Changing a minibinder against a hydrozoan LAMTOR5

The target was late endosomal/lysosomal adaptor and MAPK and MTOR activator 5 (LAMTOR5) from Hydroidolina. Its site combined an exposed strand, a largely hydrophobic helical surface and neighboring loops.

Target sequence: MESKFQAQLEKLMKQDSVTGVVCGDSSGLPLAACGIATHRHAGLVSAIANQASKIFPSLNEVPIICIEGEKTNLLIRSEDKMVLGIFKTKV

Starting 64-residue binder: MLRIKFITNSGYELEINFKGDYDVSISDLDDILEEIEKAIKEWVKKYGPFPPEKKKVEQEIVIN

Backbone model:
Amino acid sequence: MESKFQAQLEKLMKQDSVTGVVCGDSSGLPLAACGIATHRHAGLVSAIANQASKIFPSLNEVPIICIEGEKTNLLIRSEDKMVLGIFKTKV
Amino acid sequence: MLRIKFITNSGYELEINFKGDYDVSISDLDDILEEIEKAIKEWVKKYGPFPPEKKKVEQEIVIN
């Protein structure tokens, strides 16, 4: 059995340079993880997104977060009650 | 160097640059979360609840 949610994650994993994808709810509960991403990443990306929502409080939105490390970029997006983390290699 | 950008639909951006050799390990992400919290506290002290006049702001943080 394959959910619509699972199909979306598998589609993201097919994109060039994507090495991992993680999804969690707003409290950090892991919903799915693929590739180099783990369930532990769900809690961390959720916590980062929650803190980021406080940077611009009058805007009442969660910003998109782009983390550029030495070898890997991590993109974090929030939608409704979910958080999505996408790991990409720097190539 | 580790670079973090916070980008809003309204066009406001904050970029934080951390000096050091970091990647996106669980340990590094824990450290990033702590630094984000510190930056938010300083940001709120400086600007209050309203966005800054300048839409794009850059900060550098040295970790050891």

All structures and binding outcomes here were computed predictions, not laboratory measurements.

The binder's first strand paired with target I64, C66 and E68 through backbone hydrogen bonds, while its helix lay along target L44, I48, Q51 and I55. Each mutant was made from the best design so far, and its changes were carried forward only if it improved on that design.

The first mutant combined L14D and Y22Q. Binder L14, on the second strand, had touched target I55, and loop residue Y22 had shared a backbone hydrogen bond with target E70. Against the target, the pair made for a far worse predicted binder. No reliable binding arrangement emerged. Placing a charge against hydrophobic target I55 was a plausible cause, though Y22Q could have contributed.

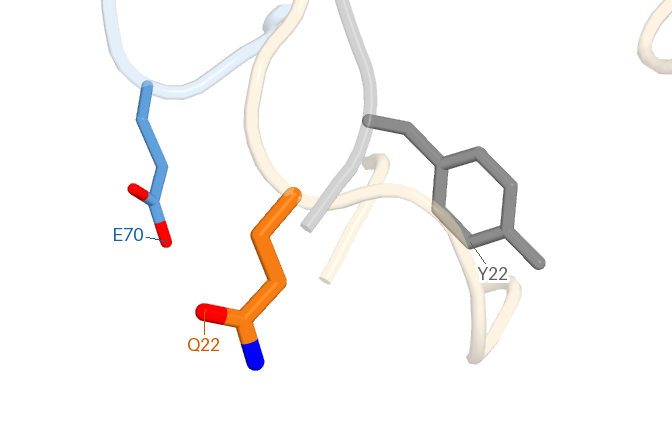
Y22Q near target E70, with the old side chain gray, the new one orange and the target blue. Dashes in these pictures mark polar contacts in a single prediction; the text follows the consensus of the predictions, so the two can differ.

Next came two loop changes, Y22K at that same backbone bond and F50N at a residue that had only grazed target S58. The short version: likely better binding. Both positions kept their contacts, leaving the gain unexplained. This became the best design so far, with both changes carried forward.

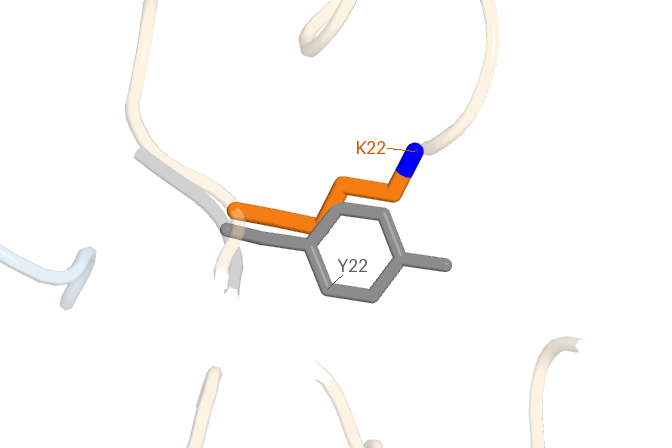
Y22K, with no target residue near enough to draw.

F6L, N9K and D30Y followed. On the first strand, F6 had nestled among target A52, I55, P63 and I65; N9's backbone had bonded to target E61, and D30 had brushed target L44. Of this mutant and the best design so far, the better predicted binder was the latter. Binder K9 and Y30 added packing, but L6 no longer reached target I55, suggesting that leucine underfilled the pocket.

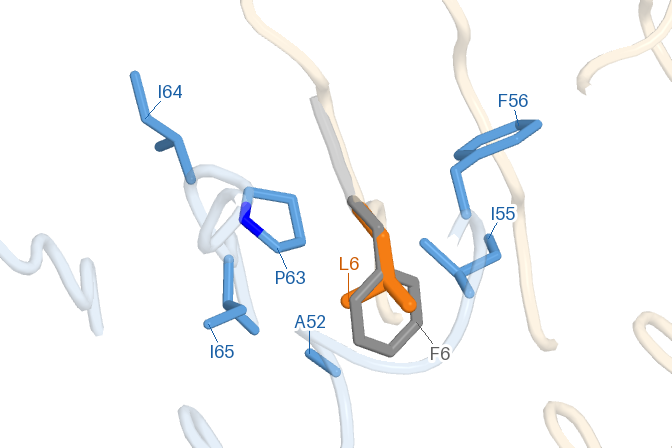
F6L among target A52, I55, P63 and I65.

Another mutant joined N9K, beside target E61, to I26P and W43Y. Loop residue I26 had touched target R40, H41 and L44, and helix residue W43 had touched target I55 and F56. This form was predicted to grip about as tightly. Binder Y43 lost target F56 and a hydrogen bond to target I55, while P26 met target I36, H41 and F87. Gains and losses may have balanced.

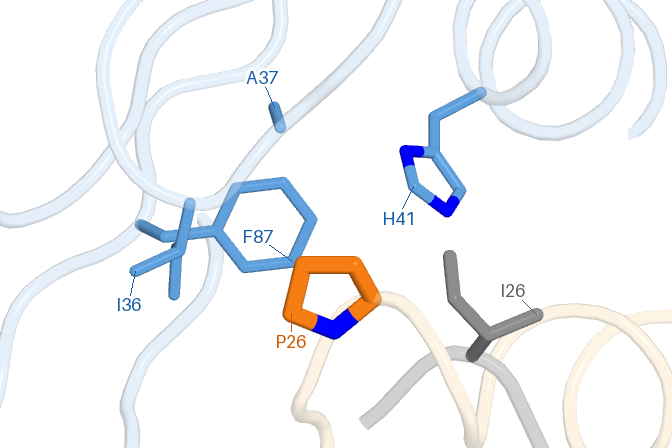
I26P near target I36, H41 and F87, with the old binder overlaid on the new pose.

I7T altered a strand residue whose backbone paired with target I64, and E60D a third-strand residue without steady target contact. Together they made for a worse predicted binder. The pairing survived, although binder K22 lost its bond to target E70. The contacts at the changed positions offered no explanation.

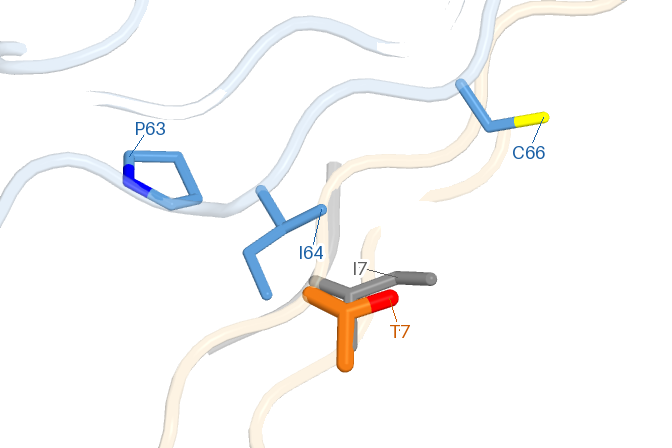
I7T beside target P63, I64 and C66.

T8N, K22Y and V44E came together. Binder T8 had rested against target F56, L59 and E61, K22 had bonded to target E70, and V44 had skimmed target K54. In short, binding was likely worse. Binder N8 retained only target F56, and W43 lost its contact with that ring. Thinner packing may have mattered, as may undoing the earlier Y22K.

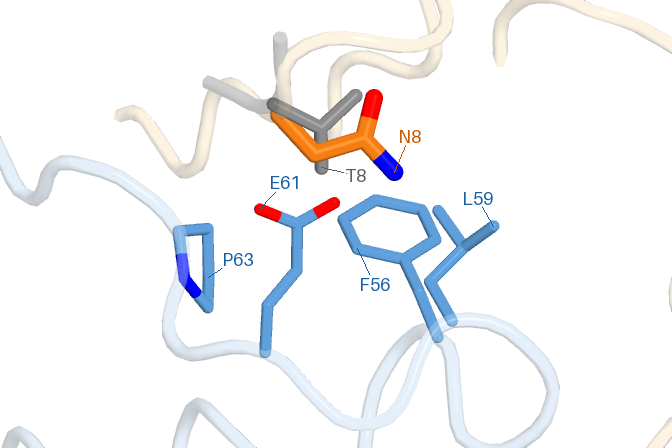
T8N with target F56, L59, E61 and P63.

I7M revisited the residue paired with target I64, while I36A shortened a helix side chain that had touched target I48. Between this mutant and the best design so far, the prediction favored the latter. Binder M7 packed against target I64, but A36 met target I67 as the whole binder shifted. Losing bulk from the helix face may have let it settle differently.

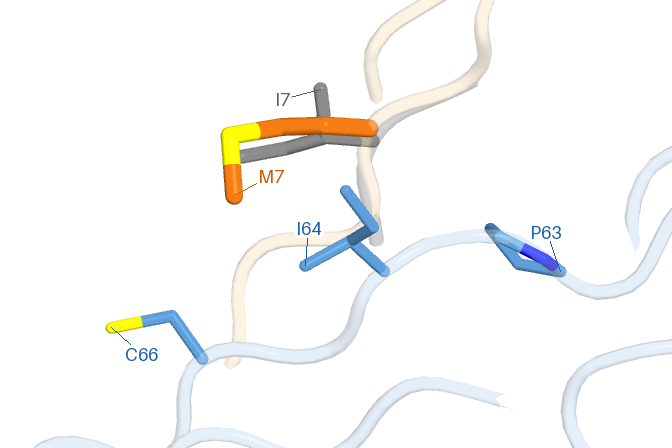
I7M beside target P63, I64 and C66.

The next mutant carried R3E, L14F and L29F. Binder R3 had formed a salt bridge with target E68, L14 had touched target I55, and helix residue L29 had contacted target L44, I48 and L74. This form was predicted to grip far less tightly. Binder E3 now faced a like charge, F14 added target F56, and F29 traded the target helix for target T72 and F87. Repulsion and displaced packing were both plausible causes.

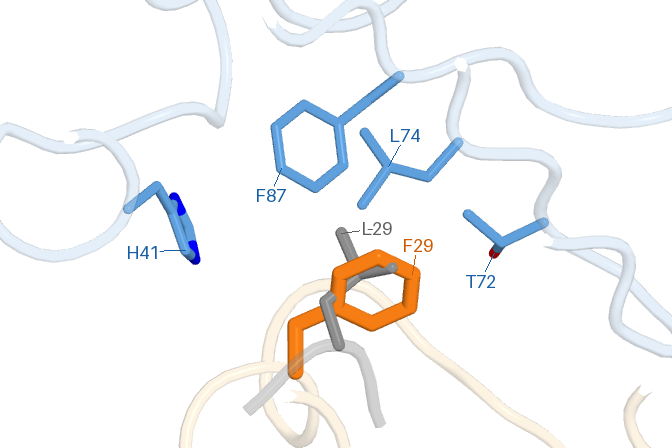
L29F near target H41, T72, L74 and F87, with the old binder overlaid on the new pose.

F6D changed the ring in the pocket beside target I65. It came with E13R, where the old residue had grazed target F56, and E37V, where it had touched target Q51. These changes made for a far worse predicted binder. D6 held no steady contact, and the binder shifted so that its second strand paired with target I64 and C66. The hydrophobic pocket probably could not accommodate a charge.

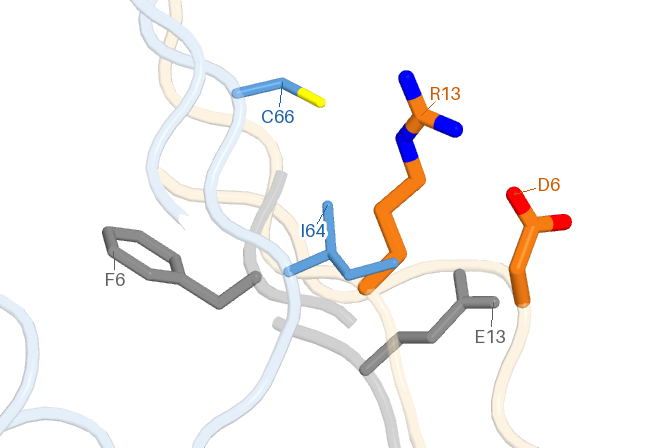
F6D and E13R with target I64 and C66, the old binder overlaid on the new pose.

K5W, L29F and P51Y were then combined. Binder K5 had paired with target C66, L29 had touched target L44, I48 and L74, and loop residue P51 had brushed target S58. The short version: likely much worse binding. Binder W5 and Y51 gained packing on target C66 and F56 respectively, but F29 again left the target helix. The repetition suggested that phenylalanine was too bulky for leucine's place.

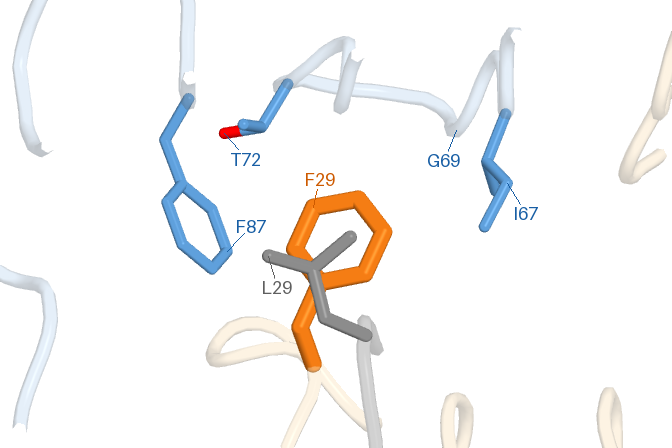
L29F near target I67, T72 and F87, with the old binder overlaid on the new pose.

N9K returned with I36L, at residues that had contacted target E61 and I48 respectively. Of the mutant and the best design so far, neither was clearly the better predicted binder. Binder K9 kept the backbone bond, which needs no particular side chain, and L36 moved to target Q51. Leucine probably preserved enough hydrophobic bulk.

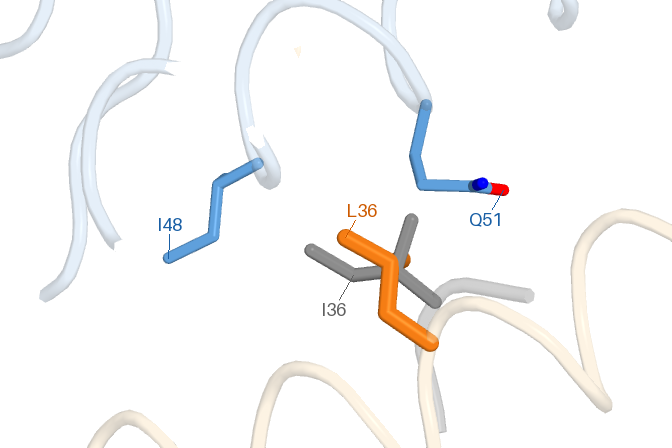
I36L beside target I48 and Q51.

L14P, V24A and L33R replaced three hydrophobic residues. Binder L14 had touched target I55, loop residue V24 target T72, L74 and F87, and helix residue L33 target A47, I48 and Q51. The modelled grip was weaker. Binder P14 moved to target F56, A24 lost target L74 and F87, and R33 lay against target L44, A47 and I48. Proline may have strained the strand, and arginine's charge probably suited that nonpolar patch poorly.

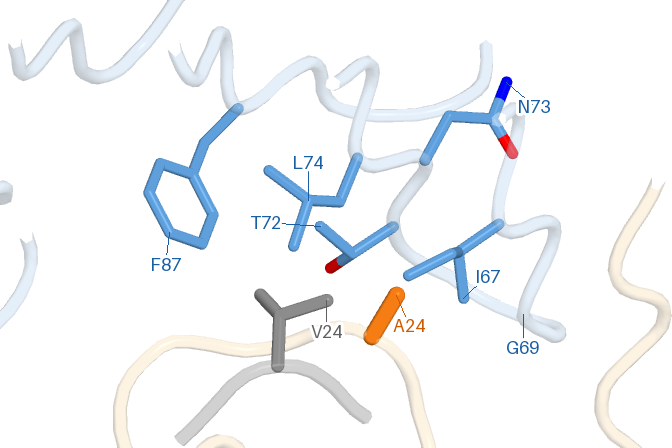
V24A near target I67, T72, N73, L74 and F87.

I4V and T8N both lay on the first strand, where I4 had touched target I67 and T8 target F56, L59 and E61. They made for an essentially unchanged predicted binder. Binder V4 still reached target I67, and N8 held target F56 and L59. Asparagine therefore seemed tolerable here, pointing toward its companions in the earlier T8N mutant.

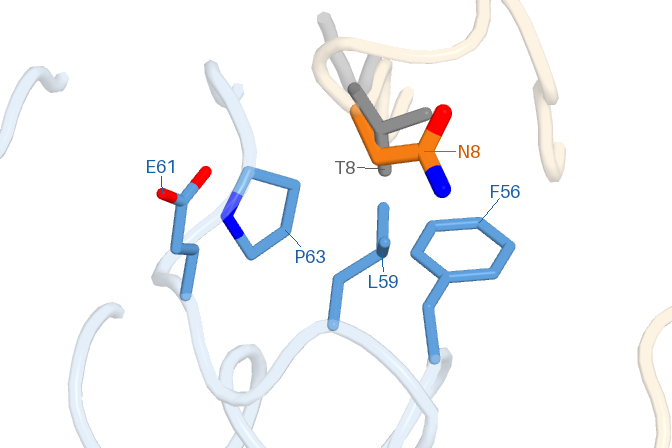
T8N beside target F56, L59, E61 and P63.

K5I, D30E and P51L came next. Binder K5 had paired with target C66, while D30 and P51 had scarcely reached target L44 and S58 respectively. In brief, binding was likely better. Binder I5 kept the pairing, E30 formed a salt bridge with target R40 and packed against target L44, and L51 covered target F56 and L59. Glutamate's longer reach, leucine's nonpolar surface and isoleucine's preference for strands could each have helped. All three were carried forward in the new best design so far.

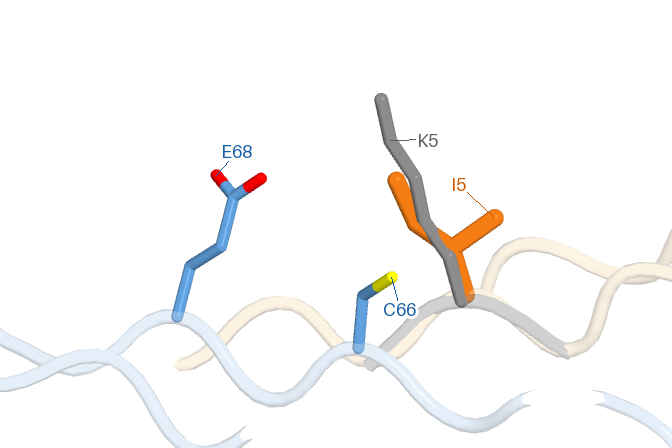
K5I beside target C66 and E68.

I7T, at the backbone pairing with target I64, was then tried with I63V, at a third-strand position lacking steady target contact. Of the two designs, the better predicted binder remained the best design so far. Neither position changed its contacts, so the decline had no evident cause at the interface.

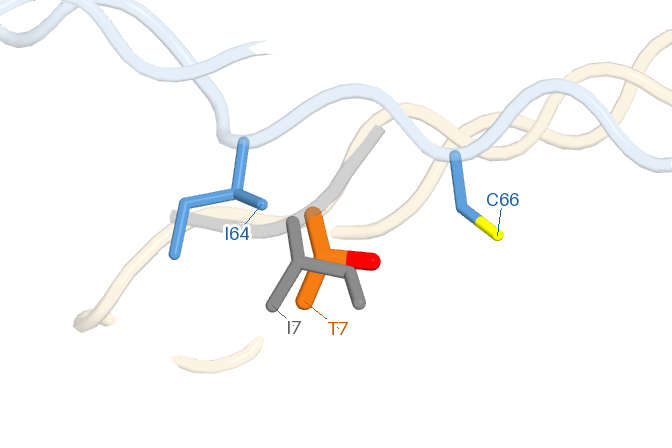
I7T with target I64 and C66.

L14R, I40L and P52W followed. Binder L14 had touched target I55, helix residue I40 target Q51, K54 and I55, and loop residue P52 target F56. This form was expected to grip far less tightly. Binder L40 kept its partners, but R14 brought a charge against target I55 and F56, and W52 left target F56 for S58. Disturbing that hydrophobic patch was the likely cost.

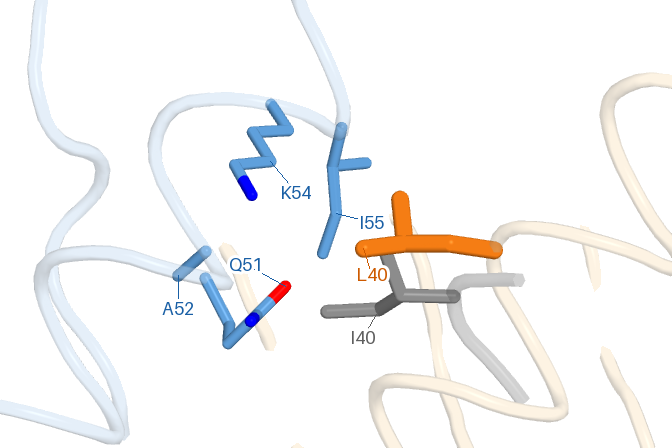
I40L among target Q51, A52, K54 and I55.

Another mutant combined I4V, I7T and V24P. Binder I4 had touched target I67 and I7 had paired with target I64, while V24 by now had no steady contact. The trio made for about the same predicted binding. Both strand contacts persisted, and binder P24 gained target I67, T72 and L74. That packing may have offset a cost of I7T, which had appeared in two weaker mutants.

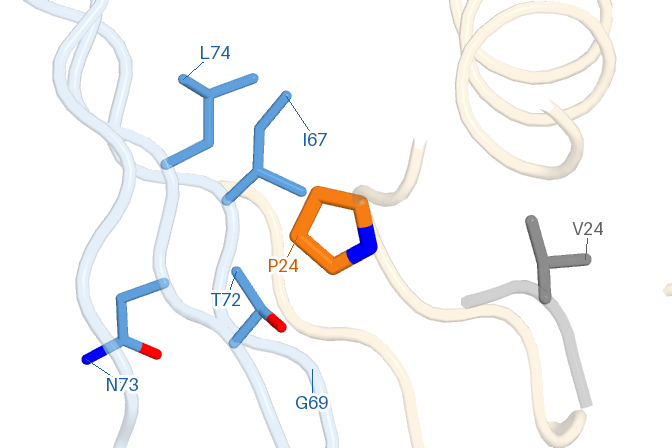
V24P near target I67, T72 and L74, with the old binder overlaid on the new pose.

I5Y changed the residue paired with target C66, and Y12L a second-strand ring that had covered target F56 and L59. The short version: likely far worse binding. Binder Y5 packed against target C66 and E68, R3 lost its salt bridge, and L12 no longer reached target L59. The new ring may have crowded the salt bridge while leucine left the target loop less covered.

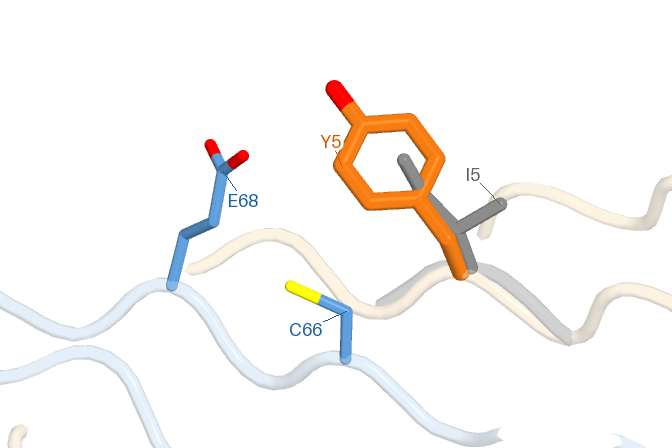
I5Y beside target C66 and E68.

T8Y, I40Q and V44P were tried together. Binder T8 had touched target F56, L59, E61 and P63, I40 had touched target Q51, K54 and I55, and V44 had skimmed target K54. Of the two designs, the best design so far was by far the better predicted binder. Binder Y8 added a hydrogen bond to target A52, but Q40 lost target Q51 and W43 lost its bond to target I55. Proline may have distorted the helix, though its effect was not isolated.

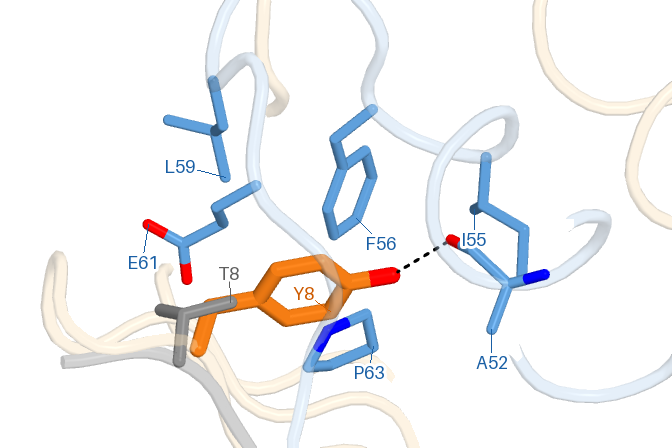
T8Y among target A52, F56, L59, E61 and P63.

The best design overall carried K5I, Y22K, D30E, F50N and P51L. It was predicted to bind far better than the start, with a confidently modelled interface.

Final sequence: MLRIIFITNSGYELEINFKGDKDVSISDLEDILEEIEKAIKEWVKKYGPNLPEKKKVEQEIVIN

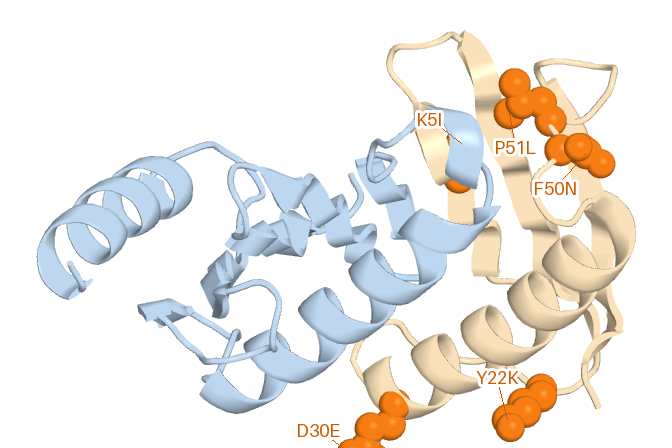
The final complex, with the target pale blue, the binder pale orange and side chains differing from the start as orange spheres.

Against this target, the predictions favored a binder strand paired with target I64, C66 and E68, carrying a positive R3 opposite target E68 and an aromatic F6 in the hydrophobic pocket. Along the binder helix, they favored aliphatic side chains at 29, 33, 36 and 40, with a glutamate at 30 long enough to reach target R40. Target I55, F56 and L59 were best covered by nonpolar or aromatic groups, supplied by binder Y12, L14, W43, L51 and P52. Binder positions 4 and 9 appeared more forgiving, accepting valine and lysine respectively.

Because every mutant combined changes, the warnings remain inferences. The predictions argued against charge at binder positions 6, 14 and 33, an acid at 3, aromatic rings at 5 and 29, smaller side chains at 6, 12 and 36, and proline at 14 or 44, within the strand and helix that held the interface residues in place.